Designing a nanobody against YybR

The target is YybR, a putative bacterial HTH-type transcriptional regulator: MNNESIQRKSNIADTPYVYTLSILGGKWKMIILYLLYGHKVVRYNELKRLIGTITYKTLSIQLKELEKDGLVTRKEYPQVPPKVEYSLSEKGRSLIPIMGAMCIWGQEHR

The starting nanobody, numbered sequentially along its chain: QVQLVESGGGLVQVGGSLRLSCVVSGSAFRYVTVGWYRQAPGKRREMVADIYPFGSKDYAGSVKGRFTISRDNAKKTSYLQMNNVKPEDTGVYYCRLDDARDYWGQGTQVTVSS

In silico complex, binder last:
């Protein structure tokens, strides 16, 4: 019998909590998700304006990561000039109860 | 604690209008979506309209162009304006907050008569 399998129990990095932080963490992602929730559909430049302090480079990186993780949907319209809109995916909408709980906690403690 | 109270229901003639209200207490009302749902006798509860924190709206296809949802964040109140009502609009109307808690009001009955 090999005791090595027993010794490899529990690692904080393997928890669902740390997984969630790996996709939602950072300065901007939850802010972007809330704005997409609250406005339903937002154009790229409007997101930049609403956040204000984010750079265009950072916003683009954040949006690409959120899209890669399946949380936002990017829709490009075939017009001149092109229009690009962002919204929550179905997976992204599953975060709405969490964002709601954050708002309640913030209201109670600020 | 959170409470939702719907009001404004009643009897209305086909083609008429009615305005429903939902007053919310004890919540972060302005930061979450308010939804209106309805349930006809013997049917499942169905979405009617949603209004998002910053004013965007969604409607069920069967009510689009006839119903208007709105919100007043200062009064913590949502309104559902029902115009050109039809017999199929009959049912109990409920409001709901999209804030991770499953709070429903007691509902308000709307009956459309011909």
């Amino acid at each position: 019998m090999n005791n090595e399998s027993i010794q490899r129990k529990s690692n904080i990095a393997d928890t669902p909590y740390v997984y969630t932080l790996s996709i939602l963490g950072g300065k901007w992602k939850m802010i972007i998700l809330y704005l997409l929730y609250g406005h339903k559909v937002v154009r790229y430049n409007e997101l930049k304006r609403l956040i204000g302090t984010i750079t265009y480079k950072t916003l683009s990186i954040q949006l690409k990561e959120l899209e890669k993780d399946g949380l936002v949907t990017r829709k490009e319209y075939p017009q001149v000039p092109p229009k690009v809109e962002y919204s929550l995916s179905e997976k992204g909408r599953s975060l709405i109860p969490i964002m709601g709980a954050m708002c309640i906690w913030g209201q109670e403690h600020r | 604690q959170v409470q939702l109270v719907e009001s404004g229901g009643g009897l209305v003639q086909v083609g008429g209008s009615l305005r429903l209200s939902c007053v919310v207490s004890g919540s972060a009302f302005r930061y979450v979506t308010v939804g209106w749902y309805r349930q006809a006798p013997g049917k499942r509860r169905e979405m009617v309209a949603d209004i998002y924190p910053f004013g965007s709206k969604d409607y069920a296809g069967s009510v689009k162009g006839r119903f208007t949802i709105s919100r007043d964040n200062a009064k913590k109140t949502s309104y559902l304006q029902m115009n050109n009502v039809k017999p199929e609009d009959t049912g109990v109307y409920y409001c709901r907050l999209d804030d991770a808690r499953d709070y429903w009001g007691q509902g308000t009955q709307v009956t459309v008569s011909s």

All structures and outcomes here come from computer predictions rather than measurements.

What does A100S do in the nanobody's CDR3?

Prediction: The modelled interface is essentially unchanged. Serine rests against the target's Pro97 as alanine did, and its hydroxyl brings no evident benefit. The starting design remains the parent sequence.

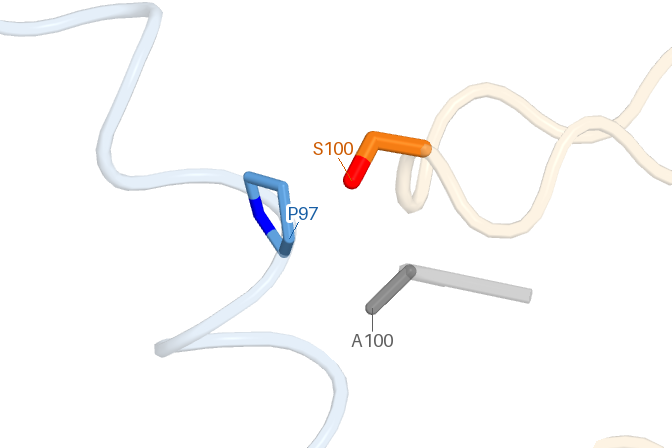
A100S near the target's Pro97, with the old side chain gray, the new one orange and target residues blue. These views use one predicted model apiece and draw its polar contacts as dashes; a bond that most other predictions lack is treated as absent in the text.

How does V32I/Y52V, spanning CDR1 and CDR2, fare?

Prediction: This mutant is predicted to bind worse and is dropped. Binder position 32 only grazes the target either way. Tyr52 lay against the target's Tyr37 and Lys40, whereas valine meets Gly38 and Lys40. Despite a new salt bridge to Lys40, the binder loses hydrogen bonds to the target's Tyr37, Gly38 and His39, possibly because CDR2 shifts.

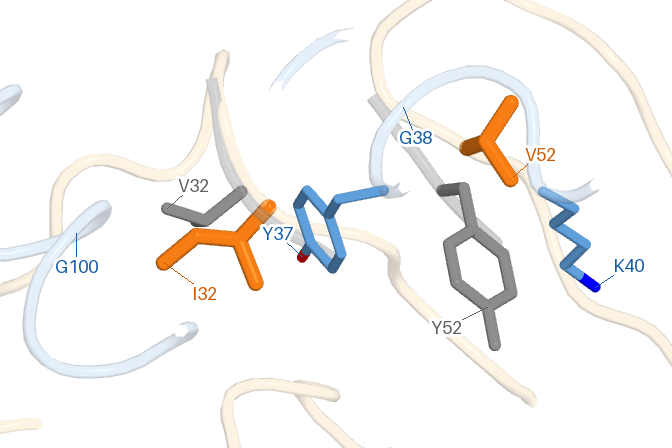
V32I/Y52V with the target's Tyr37, Gly38, Lys40 and Gly100.

What follows from A28I/T33I/D98Y/D99F, in CDR1 and CDR3?

Prediction: The modelled interface improves, and this mutant becomes the parent sequence. Phe99 trades aspartate's contact with the target's Ile104 for Tyr37, Met99, Gly100 and Cys103, while Tyr98 settles against the target's Ile96. Aromatic rings probably suit this largely nonpolar surface better than carboxylates, which are costly to bury. Ile28 still meets the target's Ile104, and Ile33 keeps the packing and backbone hydrogen bond to Tyr37, though not threonine's side-chain bond. The credit cannot be divided among the substitutions.

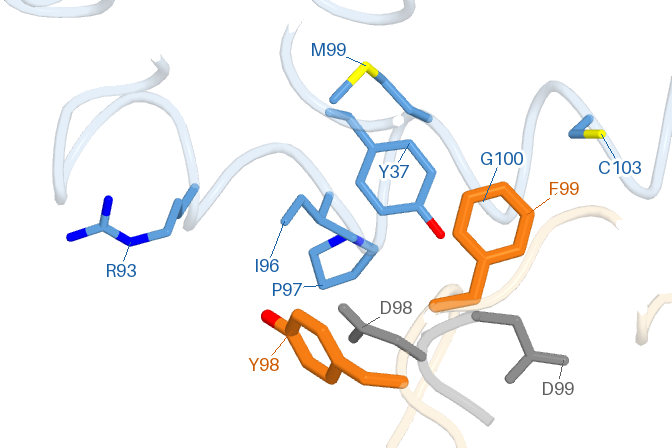
D98Y/D99F with the target's Tyr37, Ile96, Met99, Gly100 and Cys103.

What about Y31N/Y52E/F54L/Y98F, touching every CDR?

Prediction: The modelled interface deteriorates sharply, and no reliable pose emerges. In the parent sequence, Tyr31 contacts the target's Cys103, Tyr52 its Lys40, Phe54 its Tyr34, Gly38 and His39, and Tyr98 its Ile96. Losing several rings together may be too much, but the cause cannot be traced.

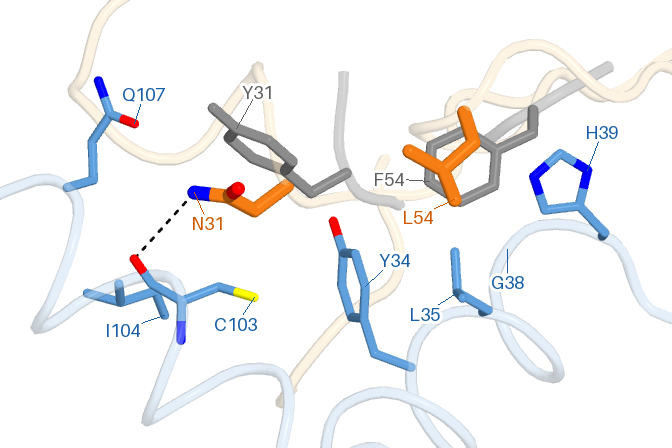
Y31N/F54L with the target's Tyr34, Gly38, His39 and Cys103.

How does the complex respond to S27D/I33V/F99S/A100M?

Prediction: These substitutions are predicted to destabilize it greatly. Ser99 only skims the target's Ile96 and Pro97, vacating the patch that phenylalanine covered, and Asp27 loses serine's hydrogen bonds to the target's Gln107. Val33 preserves the contacts with Tyr37, while Met100 leans on the target's Pro97 instead of Gly100. The missing ring is a plausible contributor.

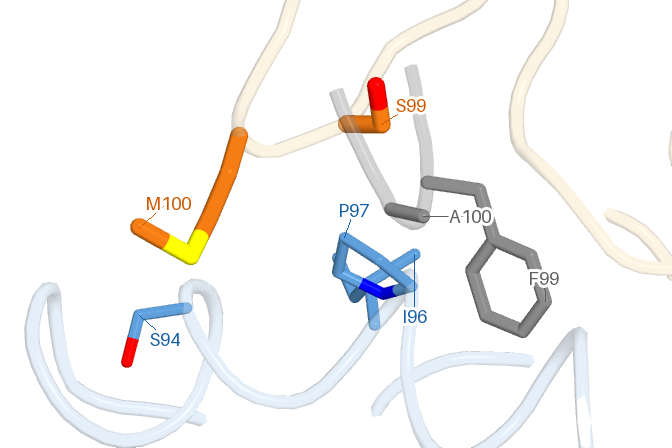
F99S/A100M near the target's Ser94, Ile96 and Pro97, with the old binder laid onto the new pose.

What happens with Y52G alone, in CDR2?

Prediction: It is predicted to impair binding. Glycine cannot replace tyrosine's packing against the target's Lys40. Nearby, the binder's Pro53 leaves the target's Tyr37, and Phe54 loses its backbone hydrogen bond to Gly38. That bond also vanished in the Y52V mutant, suggesting that the ring helps position the loop.

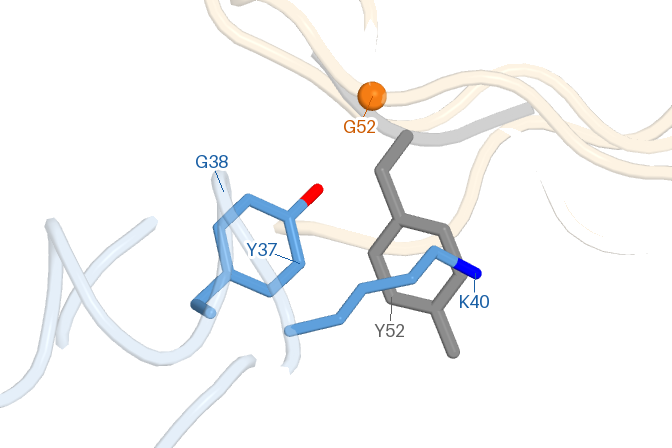
Y52G with the target's Tyr37, Gly38 and Lys40.

Where does I28Y/P53S lead?

Prediction: The mutant is predicted to bind much worse. Tyr28 still reaches the target's Ile104, but Ser53 hardly meets Tyr37 and Gly38, where proline fitted closely. Proline's rigid ring may both fill this spot and shape CDR2, although the bulkier residue at 28 could share the blame.

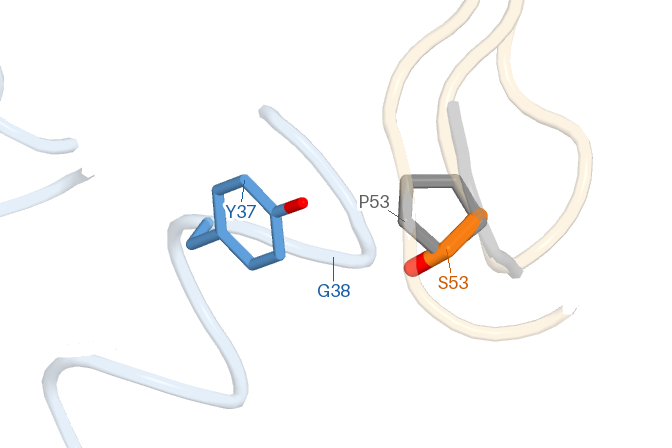
P53S beside the target's Tyr37 and Gly38.

What is the effect of I33T/S56D/Y98D/F99G?

Prediction: The modelled interface deteriorates severely. Asp98 and Gly99 make only glancing contacts where the rings covered the target's nonpolar surface around Ile96 and Met99. Thr33 keeps only its backbone bond to the target's Tyr37, and Asp56 touches His39 without serine's hydrogen bond. Lost hydrophobic burial probably matters again.

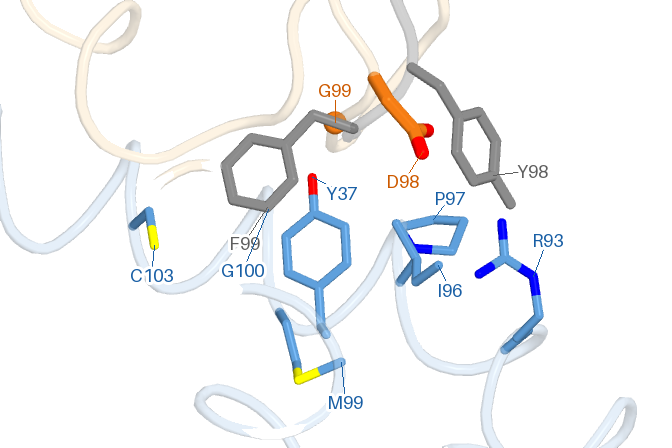
Y98D/F99G with the target's Tyr37, Ile96, Met99, Gly100 and Cys103.

How does I28L/Y31W/F54S/A100V compare with the parent sequence?

Prediction: A large loss of binding is predicted. Trp31 gives up tyrosine's contact with the target's Cys103 and its backbone bond to Tyr37, so a larger ring need not cover more. Ser54 hydrogen-bonds to the target's Gly38 but no longer lies against Tyr34. Leu28 retains the target's Ile104 and Val100 gains it, apparently without compensating.

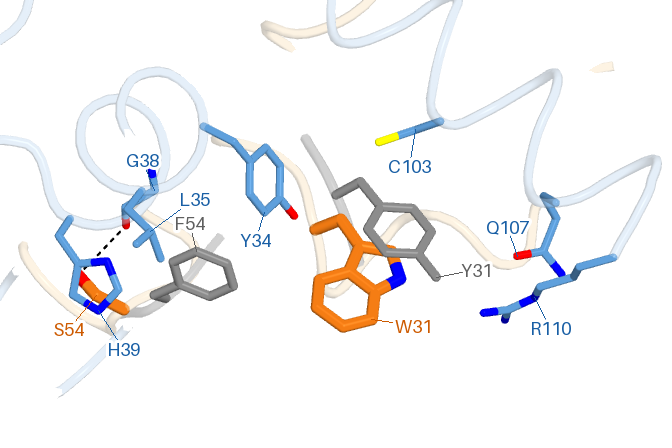
Y31W/F54S with the target's Tyr34, Gly38, His39 and Cys103.

And I33L/F54N, in CDR1 and CDR2?

Prediction: The pair is predicted to destabilize the complex. Leu33 reproduces isoleucine's contacts with the target's Tyr37. Asn54 keeps the backbone bond to the target's Gly38 but loses the packing against it and Tyr34, and the binder's Ser56 loses its bond to His39. As with serine, a small polar side chain seems a poor replacement for Phe54.

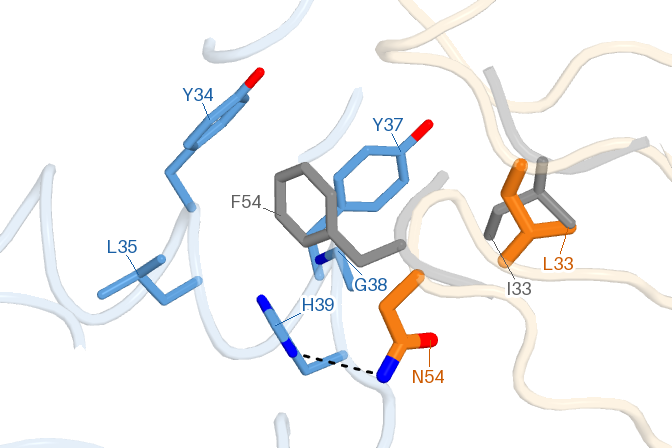
I33L/F54N with the target's Tyr34, Tyr37, Gly38 and His39.

What comes of R30G/I33T/Y98D/R101G?

Prediction: This mutant is predicted to bind worse. Neither arginine had a lasting target contact, and Thr33 regains its side-chain hydrogen bond to the target's Tyr37. Asp98, however, merely brushes Ile96 and forms no salt bridge with the target's nearby Arg93. Losing Tyr98 may be the cost, though it is not isolated.

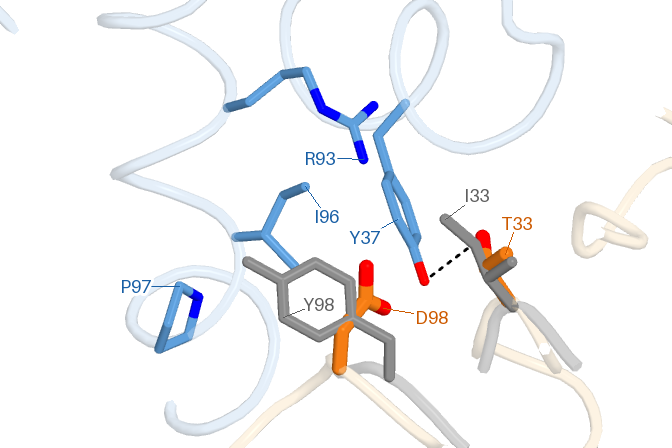
I33T/Y98D with the target's Tyr37, Arg93, Ile96 and Pro97.

What does S27F/Y31L do within CDR1?

Prediction: The modelled interface deteriorates. Phe27 forfeits serine's hydrogen bonds to the target's Gln107 and scarcely reaches Ile104. Leu31 holds the backbone bond to the target's Tyr37 but loses Cys103. Hydrophobic side chains presumably help only where they find a surface to cover.

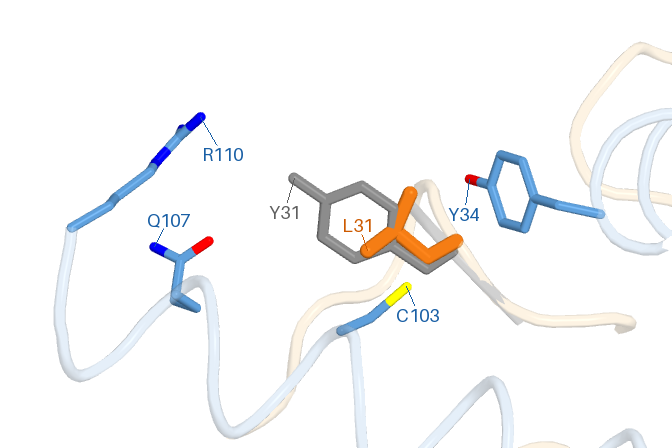
Y31L with the target's Tyr34, Cys103, Gln107 and Arg110.

Does A100S behave differently beside Tyr98 and Phe99?

Prediction: Predicted binding stays about level, and the parent sequence is kept. Serine sits against the target's Gly100 just as alanine does, and small contact shifts elsewhere bring no net gain.

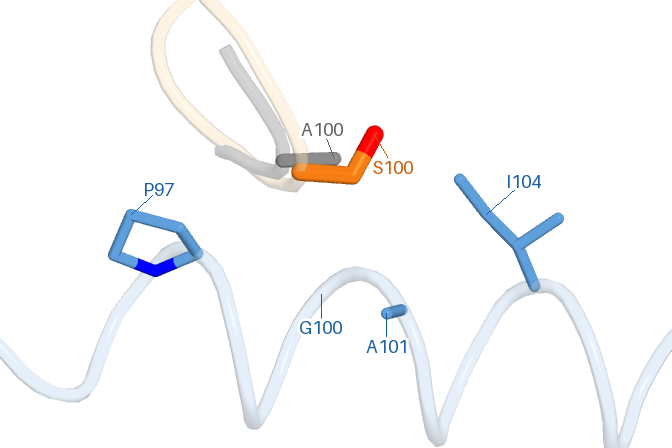
A100S with the target's Pro97, Gly100, Ala101 and Ile104.

What about V32A, in CDR1?

Prediction: It is predicted to stabilize the complex and joins the parent sequence. Both residues only graze the target's Tyr37, and the sole new contact is between the binder's Ser56 and the target's Lys40. The contacts do not explain the gain well; a smaller side chain may let CDR1 settle more comfortably.

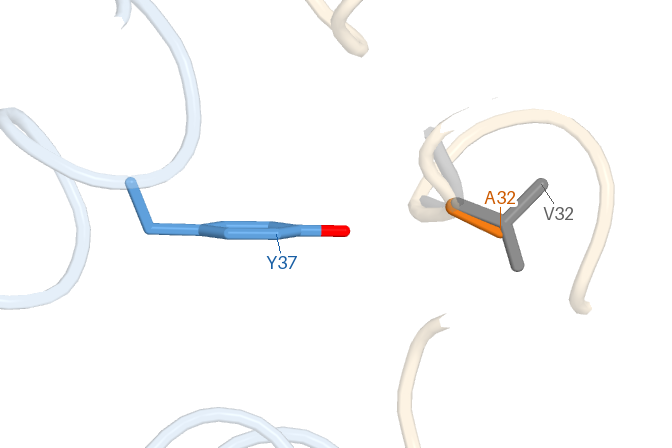
V32A near the target's Tyr37.

With Ala32 in place, what does A100S do?

Prediction: The modelled interface holds steady, so alanine stays. Either small side chain fits against the target's Gly100.

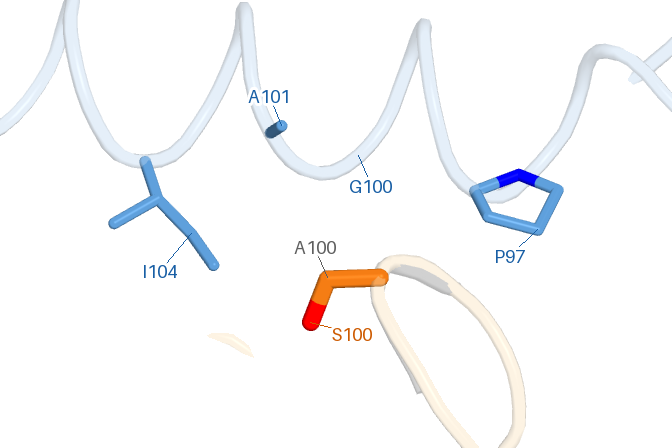
A100S with the target's Pro97, Gly100, Ala101 and Ile104.

How does A100S/R101G fare in CDR3?

Prediction: The pair is predicted to improve binding and is carried forward. Ser100 now touches the target's Ile104 as well as Gly100, while binder position 101 has no lasting contact before or after. Since A100S alone made no difference, the gain points to R101G or the combination. Glycine may let the loop adjust, though it also appeared in an earlier losing mutant with other substitutions.

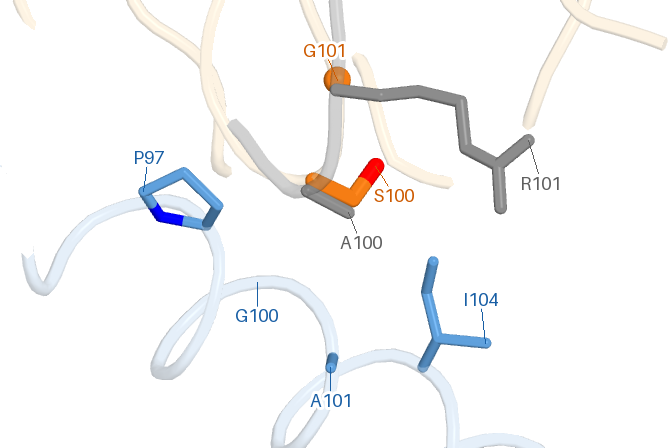
A100S/R101G with the target's Pro97, Gly100, Ala101 and Ile104.

The best design overall carries A28I/V32A/T33I/D98Y/D99F/A100S/R101G and is predicted to bind far better than the start, with a confidently modelled interface.

Its sequence is: QVQLVESGGGLVQVGGSLRLSCVVSGSIFRYAIVGWYRQAPGKRREMVADIYPFGSKDYAGSVKGRFTISRDNAKKTSYLQMNNVKPEDTGVYYCRLYFSGDYWGQGTQVTVSS

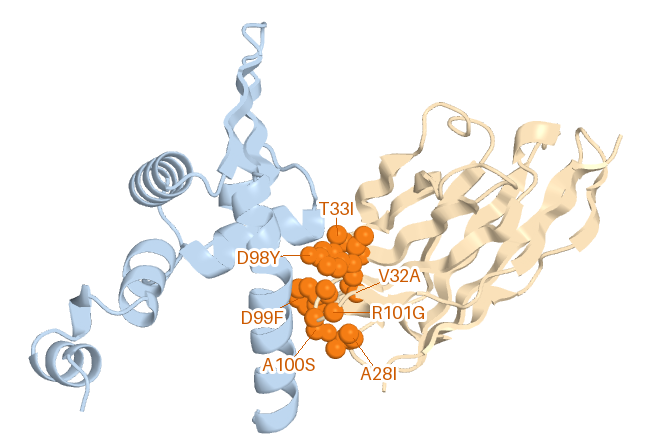
The final complex, with the target pale blue, the binder pale orange and side chains that differ from the start as orange spheres.

What does YybR want from a binder? The predictions favor nonpolar cover over its helical surface. Binder Phe99 spans the target's Tyr34, Tyr37, Ile96, Met99, Gly100 and Cys103, with Tyr98 against Ile96 and Ile28 against Ile104. Binder Tyr31 and Ile33 add packing and backbone hydrogen bonds to the target's Tyr37.

In CDR2, the predictions favor keeping aromatic Tyr52 and Phe54 around rigid Pro53, facing the target's Tyr34 and Tyr37 through Lys40. Binder Ser56 hydrogen-bonds to the target's His39 backbone, and Asp58 forms a salt bridge with Lys40. Small residues suit binder positions 32 and 100, with glycine at 101 alongside Ser100.

The predictions argue against small or acidic residues at binder positions 98 and 99, and against replacing Ser27, Tyr31, Tyr52, Pro53 or Phe54, although most of that evidence comes from mutants with several substitutions.